Target, an ester cyclase from a Chloroflexota bacterium: MDLFIRQLVDAWNSHDFDQITLLYDADYRGYDVALARPQQGIADLHYTLAVYWQAFPDLHFTAEQFVFDGEQLALFWRATGTHRGTFLHIPATGHTIEVHGAAHHRLRNRKIVQSLYVWDTAGLLRSLKLLPELST

Starting design, a 74-residue minibinder: DDSFAASFSDEDLRIIAEIKAGKKSEDEVKRLVRQMSPRRFSQFAYAVVEYGVLAKLDGADARAFFAFIERLRR

Predicted structure:
């Protein structure tokens, strides 16, 4: 696995704000399909991570597929965790989650300057027993 | 249910409420958060997020308060 991708996934799994900061540009902009407002700068990035990490203290990402040319990274991942804290006004349920998602990152000077996160929010809600499973 | 309760304490929430209410100077808050290990600070930061939920801060206020705490850490 590419060294940068390993470092990024390790930082996401560290739950350590300082390790995250090392990989992100100061002018970072982040977009997450589950959140209404884009992230502006490192402080917003850390707040967003704190929201996720507080809700799922054991949140863990596994990289599954990627395309990377040094300037743009498309990373497909699987995330697992246990719902132990309030998440977007949903009180802790104690249920485990397993969701898939993708992130597109644009790099500048070997740091992430822009990200778009697209992930299975409905799958998360189904894992929390807040949506029924879809019948085929 | 009890693993998240072990991440931060009611004392953390009380301290955070005092900070939000202006009962601690900026220098006091700076000393408090800079003494924390990275792991302890993450737990404290999680309590800051939970405080925002419990106190029903709007999103901008919650983000600004978190940013204030983190700025003083750095």
């Amino acid at each position: 696995m590419d060294l940068f991708i390993r470092q990024l996934v390790d930082a996401w799994n560290s739950h350590d704000f300082d390790q995250i900061t090392l990989l992100y540009d100061a002018d970072y902009r982040g977009y997450d399909v589950a959140l209404a407002r884009p992230q502006q700068g490192i402080a917003d990035l850390h707040y967003t991570l704190a929201v996720y990490w507080q809700a799922f203290p054991d949140l863990h990402f596994t990289a599954e597929q990627f395309v990377f040319d040094g300037e743009q990274l498309a990373l497909f991942w699987r995330a697992t965790g246990t719902h132990r804290g309030t998440f977007l006004h949903i009180p802790a349920t104690g249920h485990t989650i397993e969701v898939h998602g993708a992130a597109h990152h644009r790099l500048r000077n070997r740091k992430i300057v822009q990200s778009l996160y697209v992930w299975d929010t409905a799958g998360l809600l189904r894992s929390l027993k807040l949506l029924p499973e879809l019948s085929t | 249910d009890d693993s998240f309760a072990a991440s931060f304490s009611d004392e953390d929430l009380r301290i955070i409420a005092e900070i939000k209410a202006g009962k601690k100077s900026e220098d006091e808050v700076k000393r408090l958060v800079r003494q924390m290990s990275p792991r302890r600070f993450s737990q404290f930061a999680y309590a800051v997020v939970e405080y925002g939920v419990l106190a029903k801060l709007d999103g901008a206020d919650a983000r600004a308060f978190f940013a204030f705490i983190e700025r003083l850490r750095r």

The site on the target combines a stretch from S14 to D18, where aromatic F17 sits among polar residues, with a helical face bearing A43, H46, Y47, A50, V51, W53 and Q54. Loop residues R37, P57 and T86 lie at its margins. The binder meets this surface mainly with helix 3, through F41, S42, A45, Y46 and V49, and helix 4, through R63, F66 and E70.

Every structure here is a computed model of target and binder, and every outcome is a prediction from such a model, not a measurement. Each round edits the current lead, initially the starting design, and is compared with it.

## Round 1: positions 38 and 62

The edits are P38→Y in helix 3 and A62→Y in helix 4. The binder's P38 only grazes the target's D16, and its A62 only grazes the target's Y47.

Predicted affinity falls sharply, and the starting design remains the current lead. The variant cannot be placed reliably on the target, so there are no new contacts to read. A large aromatic ring may not fit where a small residue already reaches the target's surface, but either tyrosine could be responsible.

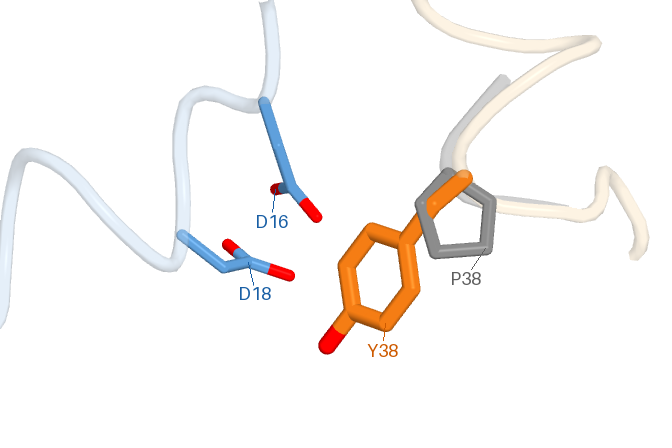
P38→Y laid onto the earlier design's pose near the target's D16 and D18, with the old side chain gray, the new one orange and target residues blue. These views use one predicted model apiece and draw its polar contacts as dashes; some don't hold up in repeat predictions, and the text doesn't count them.

## Round 2: positions 45 and 53

Helix 3 receives A45→M and V53→N. Beforehand, A45 rests against the target's F17, and V53 is just within reach of the target's T86.

The pair is expected to help, and both edits enter the current lead. M45 keeps the contact with F17, while N53 settles more fully against T86. Methionine's long, flexible side chain can cover more of an aromatic ring than alanine's methyl group, and asparagine suits a polar rim. Both are plausible reasons, and this round cannot separate them.

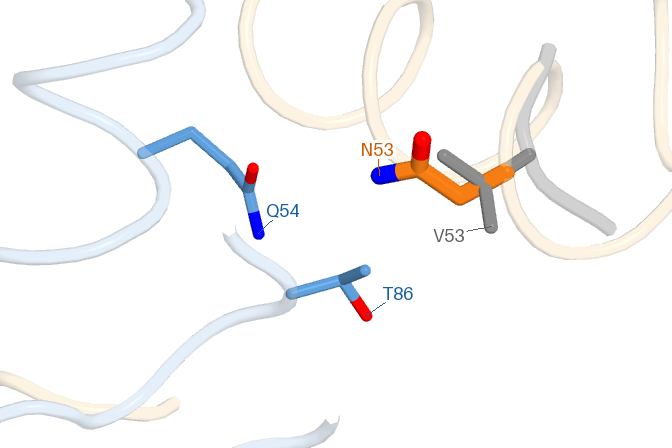
V53→N, shown with the target's Q54 and T86.

## Round 3: positions 45 and 63

Next come M45→D and R63→M. M45 lies against the target's F17. R63, in helix 4, leans on the target's Y47 and R37, which brings two positive charges close together.

This combination is predicted to be severely damaging and is dropped. No dependable model of the complex emerges. Aspartate is a likely culprit, since shielding a charge from water against a phenylalanine ring is costly. The loss of arginine may also matter, however, and any benefit from removing its charge is hidden.

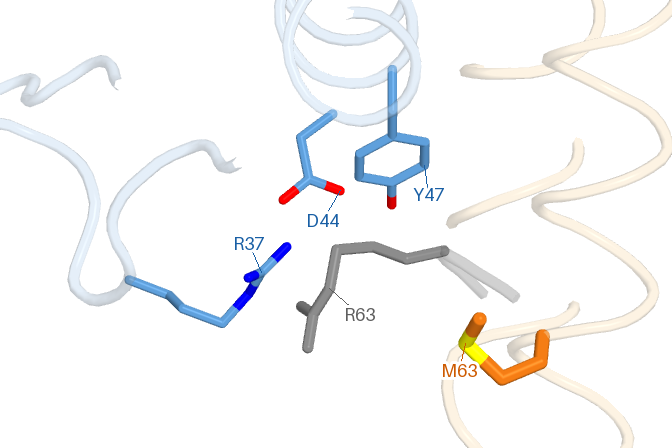
R63→M laid onto the earlier design's pose, with the target's R37, D44 and Y47.

## Round 4: position 46

The single edit is Y46→V, in helix 3. In the current lead, the tyrosine lies across the target's A50, W53 and Q54 and hydrogen-bonds to the backbone of its H15.

Predicted affinity rises, and V46 is carried forward. Valine touches the same helical patch, although it cannot make the bond to H15. Other contacts shift too: the binder's P38 meets the target's D18, S42 hydrogen-bonds to the backbone of the target's F17, and the binder's E50 trades a hydrogen bond to the target's T86 for contact with Q54. The smaller side chain probably lets helix 3 seat itself better. A hydrogen bond can be worth giving up if the residue making it hinders its neighbors.

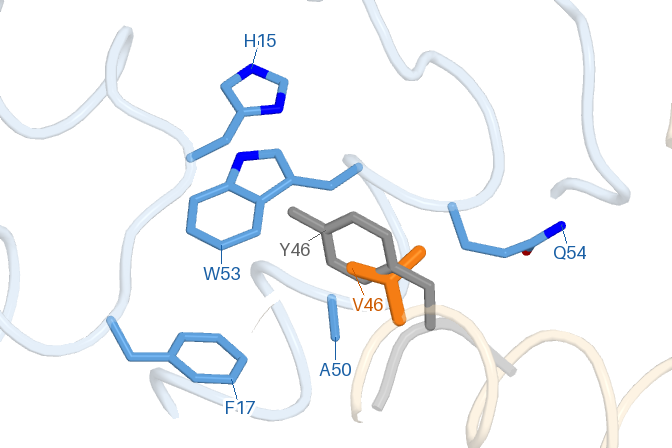
Y46→V, shown with the target's H15, F17, A50, W53 and Q54.

## Round 5: positions 38 and 39

P38→S and R39→K change adjacent residues of helix 3. P38 sits against the target's D18, while R39 has only a glancing contact with the target's S14 and D16.

The variant ranks higher and becomes the current lead. S38 stays against D18 and now hydrogen-bonds to both D16 and D18, and K39 hydrogen-bonds to the backbone of S14. Serine offers a hydroxyl and a backbone NH, both absent in proline, so it is well matched to aspartates. Since each new residue gains bonding, neither can take sole credit.

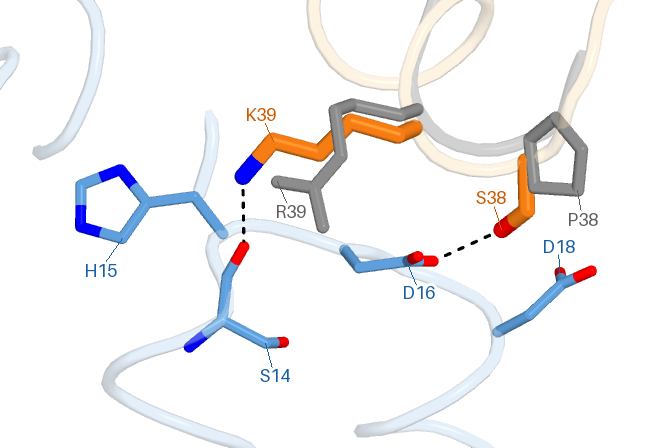
P38→S and R39→K, shown with the target's S14, H15, D16 and D18.

## Round 6: positions 42 and 59

This round pairs S42→T with G59→E. S42 touches the target's F17 and hydrogen-bonds to its backbone. G59, in helix 4, has no lasting contact with the target.

Predicted affinity is essentially unchanged, so neither edit is kept. T42 preserves the backbone bond and also reaches the target's D16 and W53. E59 brushes the target's R37, and the binder's R63 forms a salt bridge with the target's D44. The retained hydroxyl probably explains why threonine can stand in for serine, but the added contacts bring no evident gain.

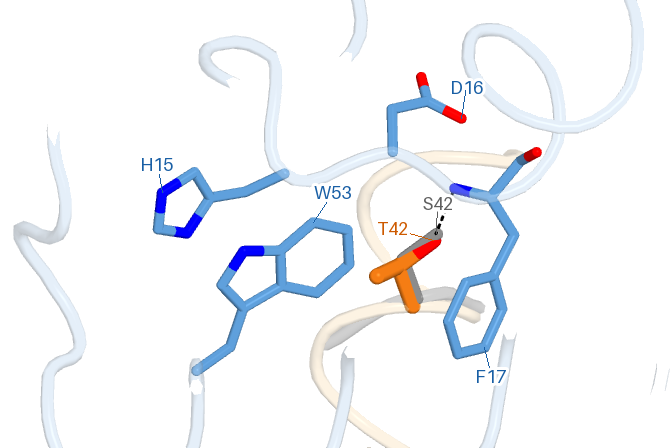
S42→T, shown with the target's H15, D16, F17 and W53.

## Round 7: position 70

E70→L replaces a helix 4 glutamate that lies against the target's H46 and hydrogen-bonds to it.

Leucine is predicted to be tolerated, without advantage, and the current lead keeps E70. The hydrogen bond disappears, but L70 touches both H46 and A43 of the target. Nonpolar contact seems to make up for the lost polar one.

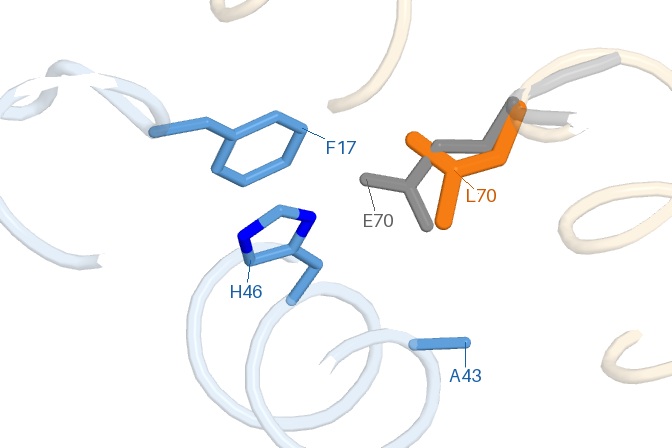
E70→L, shown with the target's F17, A43 and H46.

## Round 8: position 38

The edit S38→H alters the serine that hydrogen-bonds to the target's D16 and D18.

Predicted affinity decreases, and serine stays. H38 still touches D18 but bonds to neither aspartate. Histidine can donate hydrogen bonds, yet its bulky ring apparently cannot put a donor where the short serine does. Because this edit comes alone, it supports a real role for S38, and it agrees with the suspicion that tyrosine was too large here.

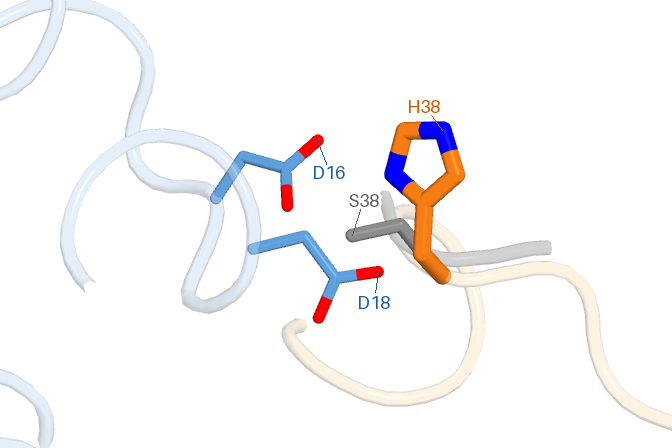
S38→H, shown with the target's D16 and D18.

## Round 9: position 74

R74→Q changes the binder's last residue, which follows helix 4 and makes no persistent contact with the target.

The variant ranks about level with the current lead and is set aside. Q74 does not engage the target either, which probably explains why removing the charge matters so little.

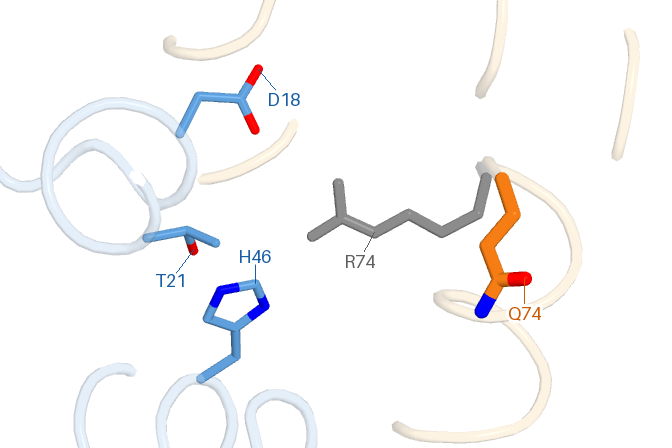
R74→Q, shown with the target's D18, T21 and H46.

## Round 10: positions 42 and 70

S42→T and E70→L are now made together. The serine bonds to the backbone of the target's F17, and the glutamate bonds to the target's H46.

Together they are expected to hurt, and the current lead stands. T42 again keeps its backbone bond and touches D16, F17 and W53, and the binder's F8 gains contact with the target's Q54. L70, however, now lies against F17 and A43 and no longer touches H46. The two new side chains may compete for room around F17, though the contacts do not establish this. Edits that look harmless in separate rounds can be costly in combination.

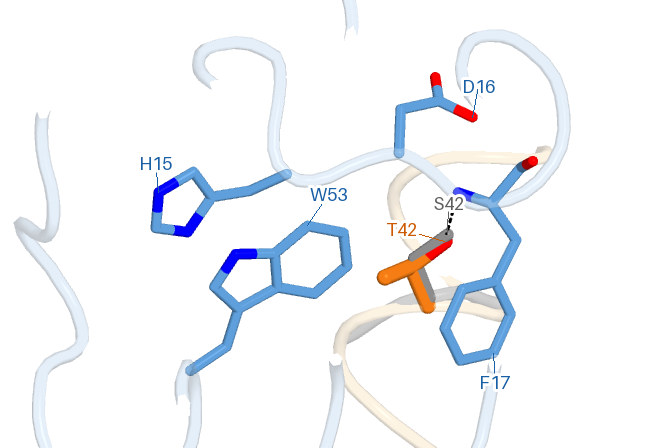
S42→T in the variant that also carries E70→L, with the target's H15, D16, F17 and W53.

## Round 11: position 63

R63→K keeps a positive charge at the position that rests against the target's Y47 and the like-charged R37.

Predicted affinity holds steady, and arginine is retained. K63 stays on Y47, leaves R37 and forms a salt bridge with the target's D44. This looks like better charge pairing, and the contacts do not explain why it yields no gain.

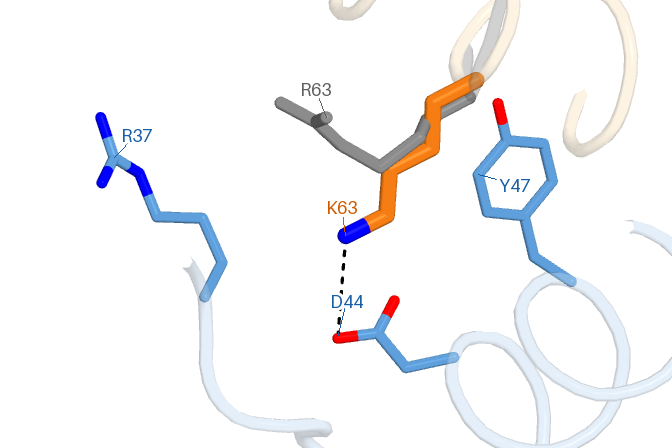
R63→K, shown with the target's R37, D44 and Y47.

## Round 12: positions 15 and 42

Here I15→T accompanies S42→T. The binder's I15, in helix 1, has no regular contact with the target, while S42 touches the target's F17 and bonds to its backbone.

The pair is predicted to be tolerated but no better, and is not adopted. T15 stays clear of the target, and T42 repeats its contacts with D16, F17 and W53, backbone bond included. With E70 in place, threonine again appears to be an even exchange for serine.

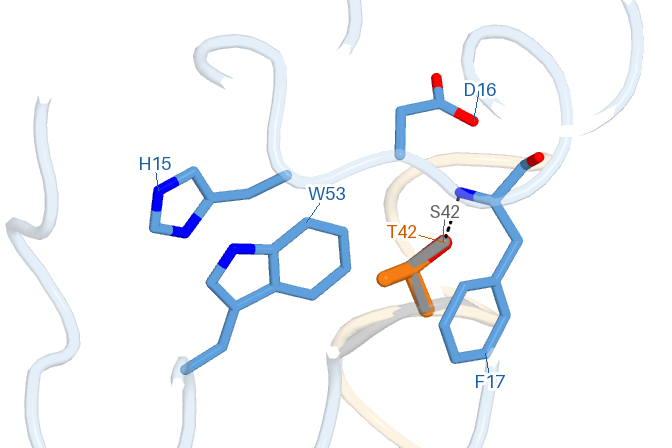
S42→T in the variant that also carries I15→T, with the target's H15, D16, F17 and W53.

## Round 13: positions 50 and 60

The edits are E50→R in helix 3 and A60→D in helix 4. The binder's E50 lies against the target's Q54, and A60 has no stable partner on the target.

The ranking hardly moves, so the current lead is unchanged. R50 hydrogen-bonds to the target's Q54 and to the backbone of its R84. D60 forms a salt bridge with the target's R37, and R63 forms one with D44. The binder's F8 also meets the target's Q54 and P57. Polar contacts at an exposed rim may gain little because they replace good interactions with water and restrict flexible side chains.

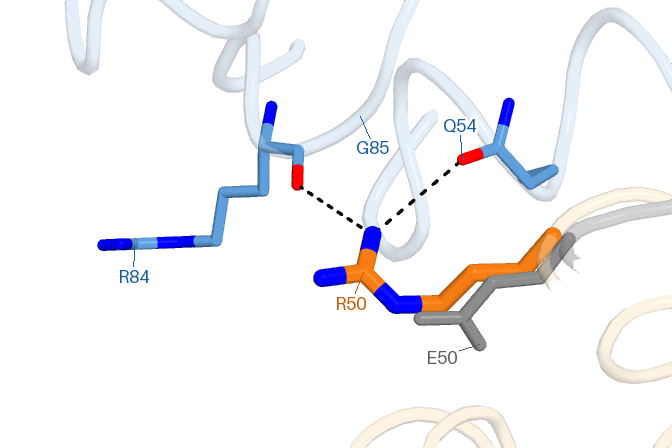
E50→R, shown with the target's Q54, R84 and G85.

## Round 14: positions 50 and 74

E50→D shortens the glutamate beside the target's Q54, and R74→K changes the terminal arginine, which has no settled contact.

Predicted affinity stays about the same, and both edits are left behind. D50 touches Q54 and hydrogen-bonds to it, while K74 remains unengaged. Position 50 has now accepted either charge, perhaps because glutamine's neutral amide can both donate and accept hydrogen bonds.

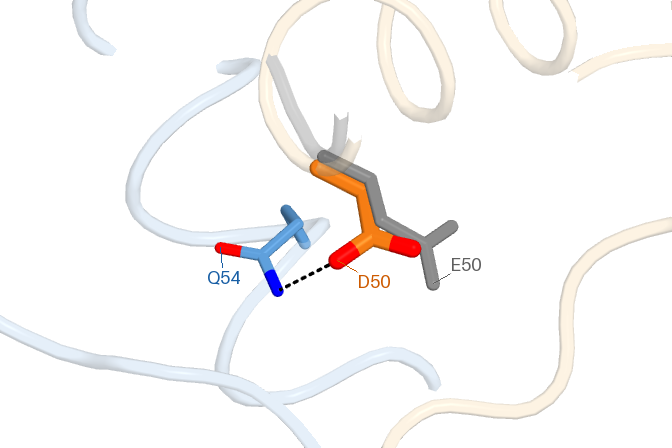
E50→D, shown with the target's Q54.

## Round 15: positions 46 and 66

This round combines V46→G with F66→L. The binder's V46 covers the target's A50, W53 and Q54. F66, in helix 4, nestles among the target's F17, H46, Y47 and A50.

The variant ranks lower, and both original residues stay. G46 only skims A50 and Q54, and L66 retains just Y47. The binder's E50 swings from the target's Q54 to a hydrogen bond with T86, and N53 loses a hydrogen bond to Q54. Lost nonpolar contact is the likely cause, and glycine may also loosen the helix, but the two edits' shares are unknown. Valine may be near the best size for position 46, between bulky tyrosine and bare glycine.

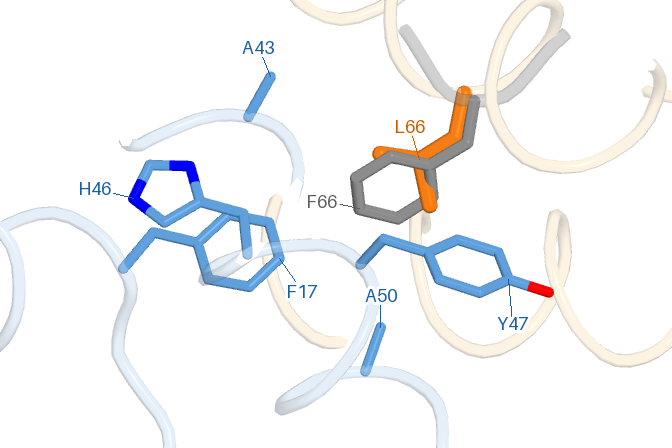
F66→L, shown with the target's F17, A43, H46, Y47 and A50.

## Round 16: position 74

R74→A trims the terminal arginine, which has no consistent target contact, to a methyl group.

The edit is expected to make no appreciable difference and is not kept. A74 also stays off the target. With glutamine, lysine and alanine all tolerated, this side chain seems to contribute little.

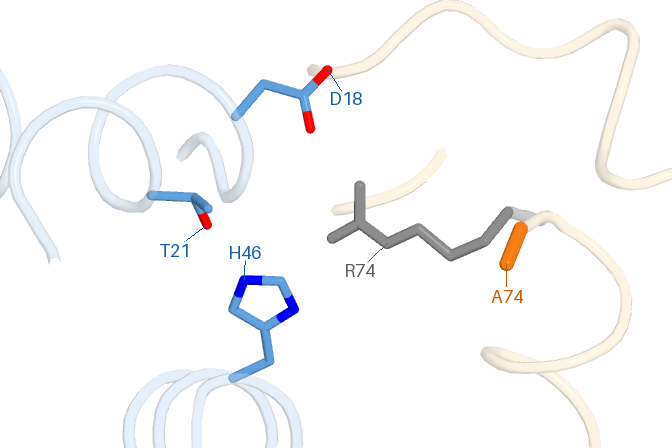
R74→A, shown with the target's D18, T21 and H46.

## The final design

The best design overall is the one from round 5: DDSFAASFSDEDLRIIAEIKAGKKSEDEVKRLVRQMSSKRFSQFMVAVVEYGNLAKLDGADARAFFAFIERLRR

It carries P38→S, R39→K, A45→M, Y46→V and V53→N, all in helix 3. Its predicted affinity is far higher than the starting design's, and its interface is modeled with confidence.

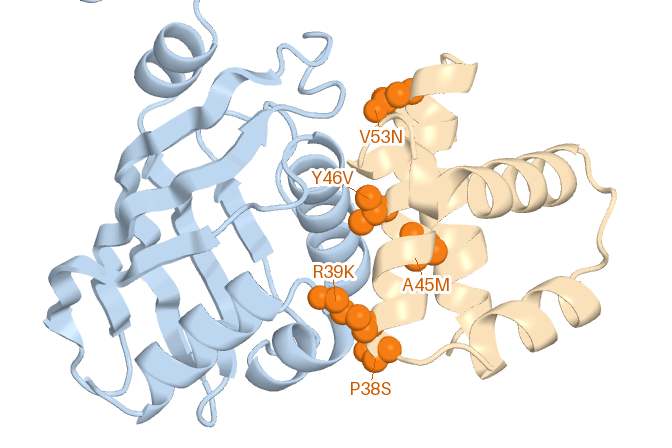
The final complex, with the target pale blue, the binder pale orange and the side chains that differ from the start as orange spheres.

## What this target wants

The predictions favor a nonpolar center of well-sized side chains. The binder's F41, M45 and F66 gather around the target's F17, with F66 also reaching H46, Y47 and A50. A compact V46 suits the target's A50, W53 and Q54, and V49 lies alongside on the same target helix. F41 and V49 were never edited, so their roles rest on modeled contacts alone.

Around that center, the predictions favor well-placed hydrogen bonders: a small donor at binder position 38 for the target's D16 and D18, and serine or threonine at 42 for the F17 backbone. K39, bonding to the target's S14 backbone, and N53, beside its Q54 and T86, fit this pattern, though each arrived with another edit. Binder positions 50 and 74 are permissive, 63 takes arginine or lysine, and extra salt bridges at the rim bring no predicted gain.

The models argue against histidine at binder position 38, tyrosine at 46, and T42 combined with L70. On the weaker evidence of paired edits, they also disfavor tyrosines at 38 and 62, aspartate at 45 with methionine at 63, and shrinking both 46 and 66 to glycine and leucine.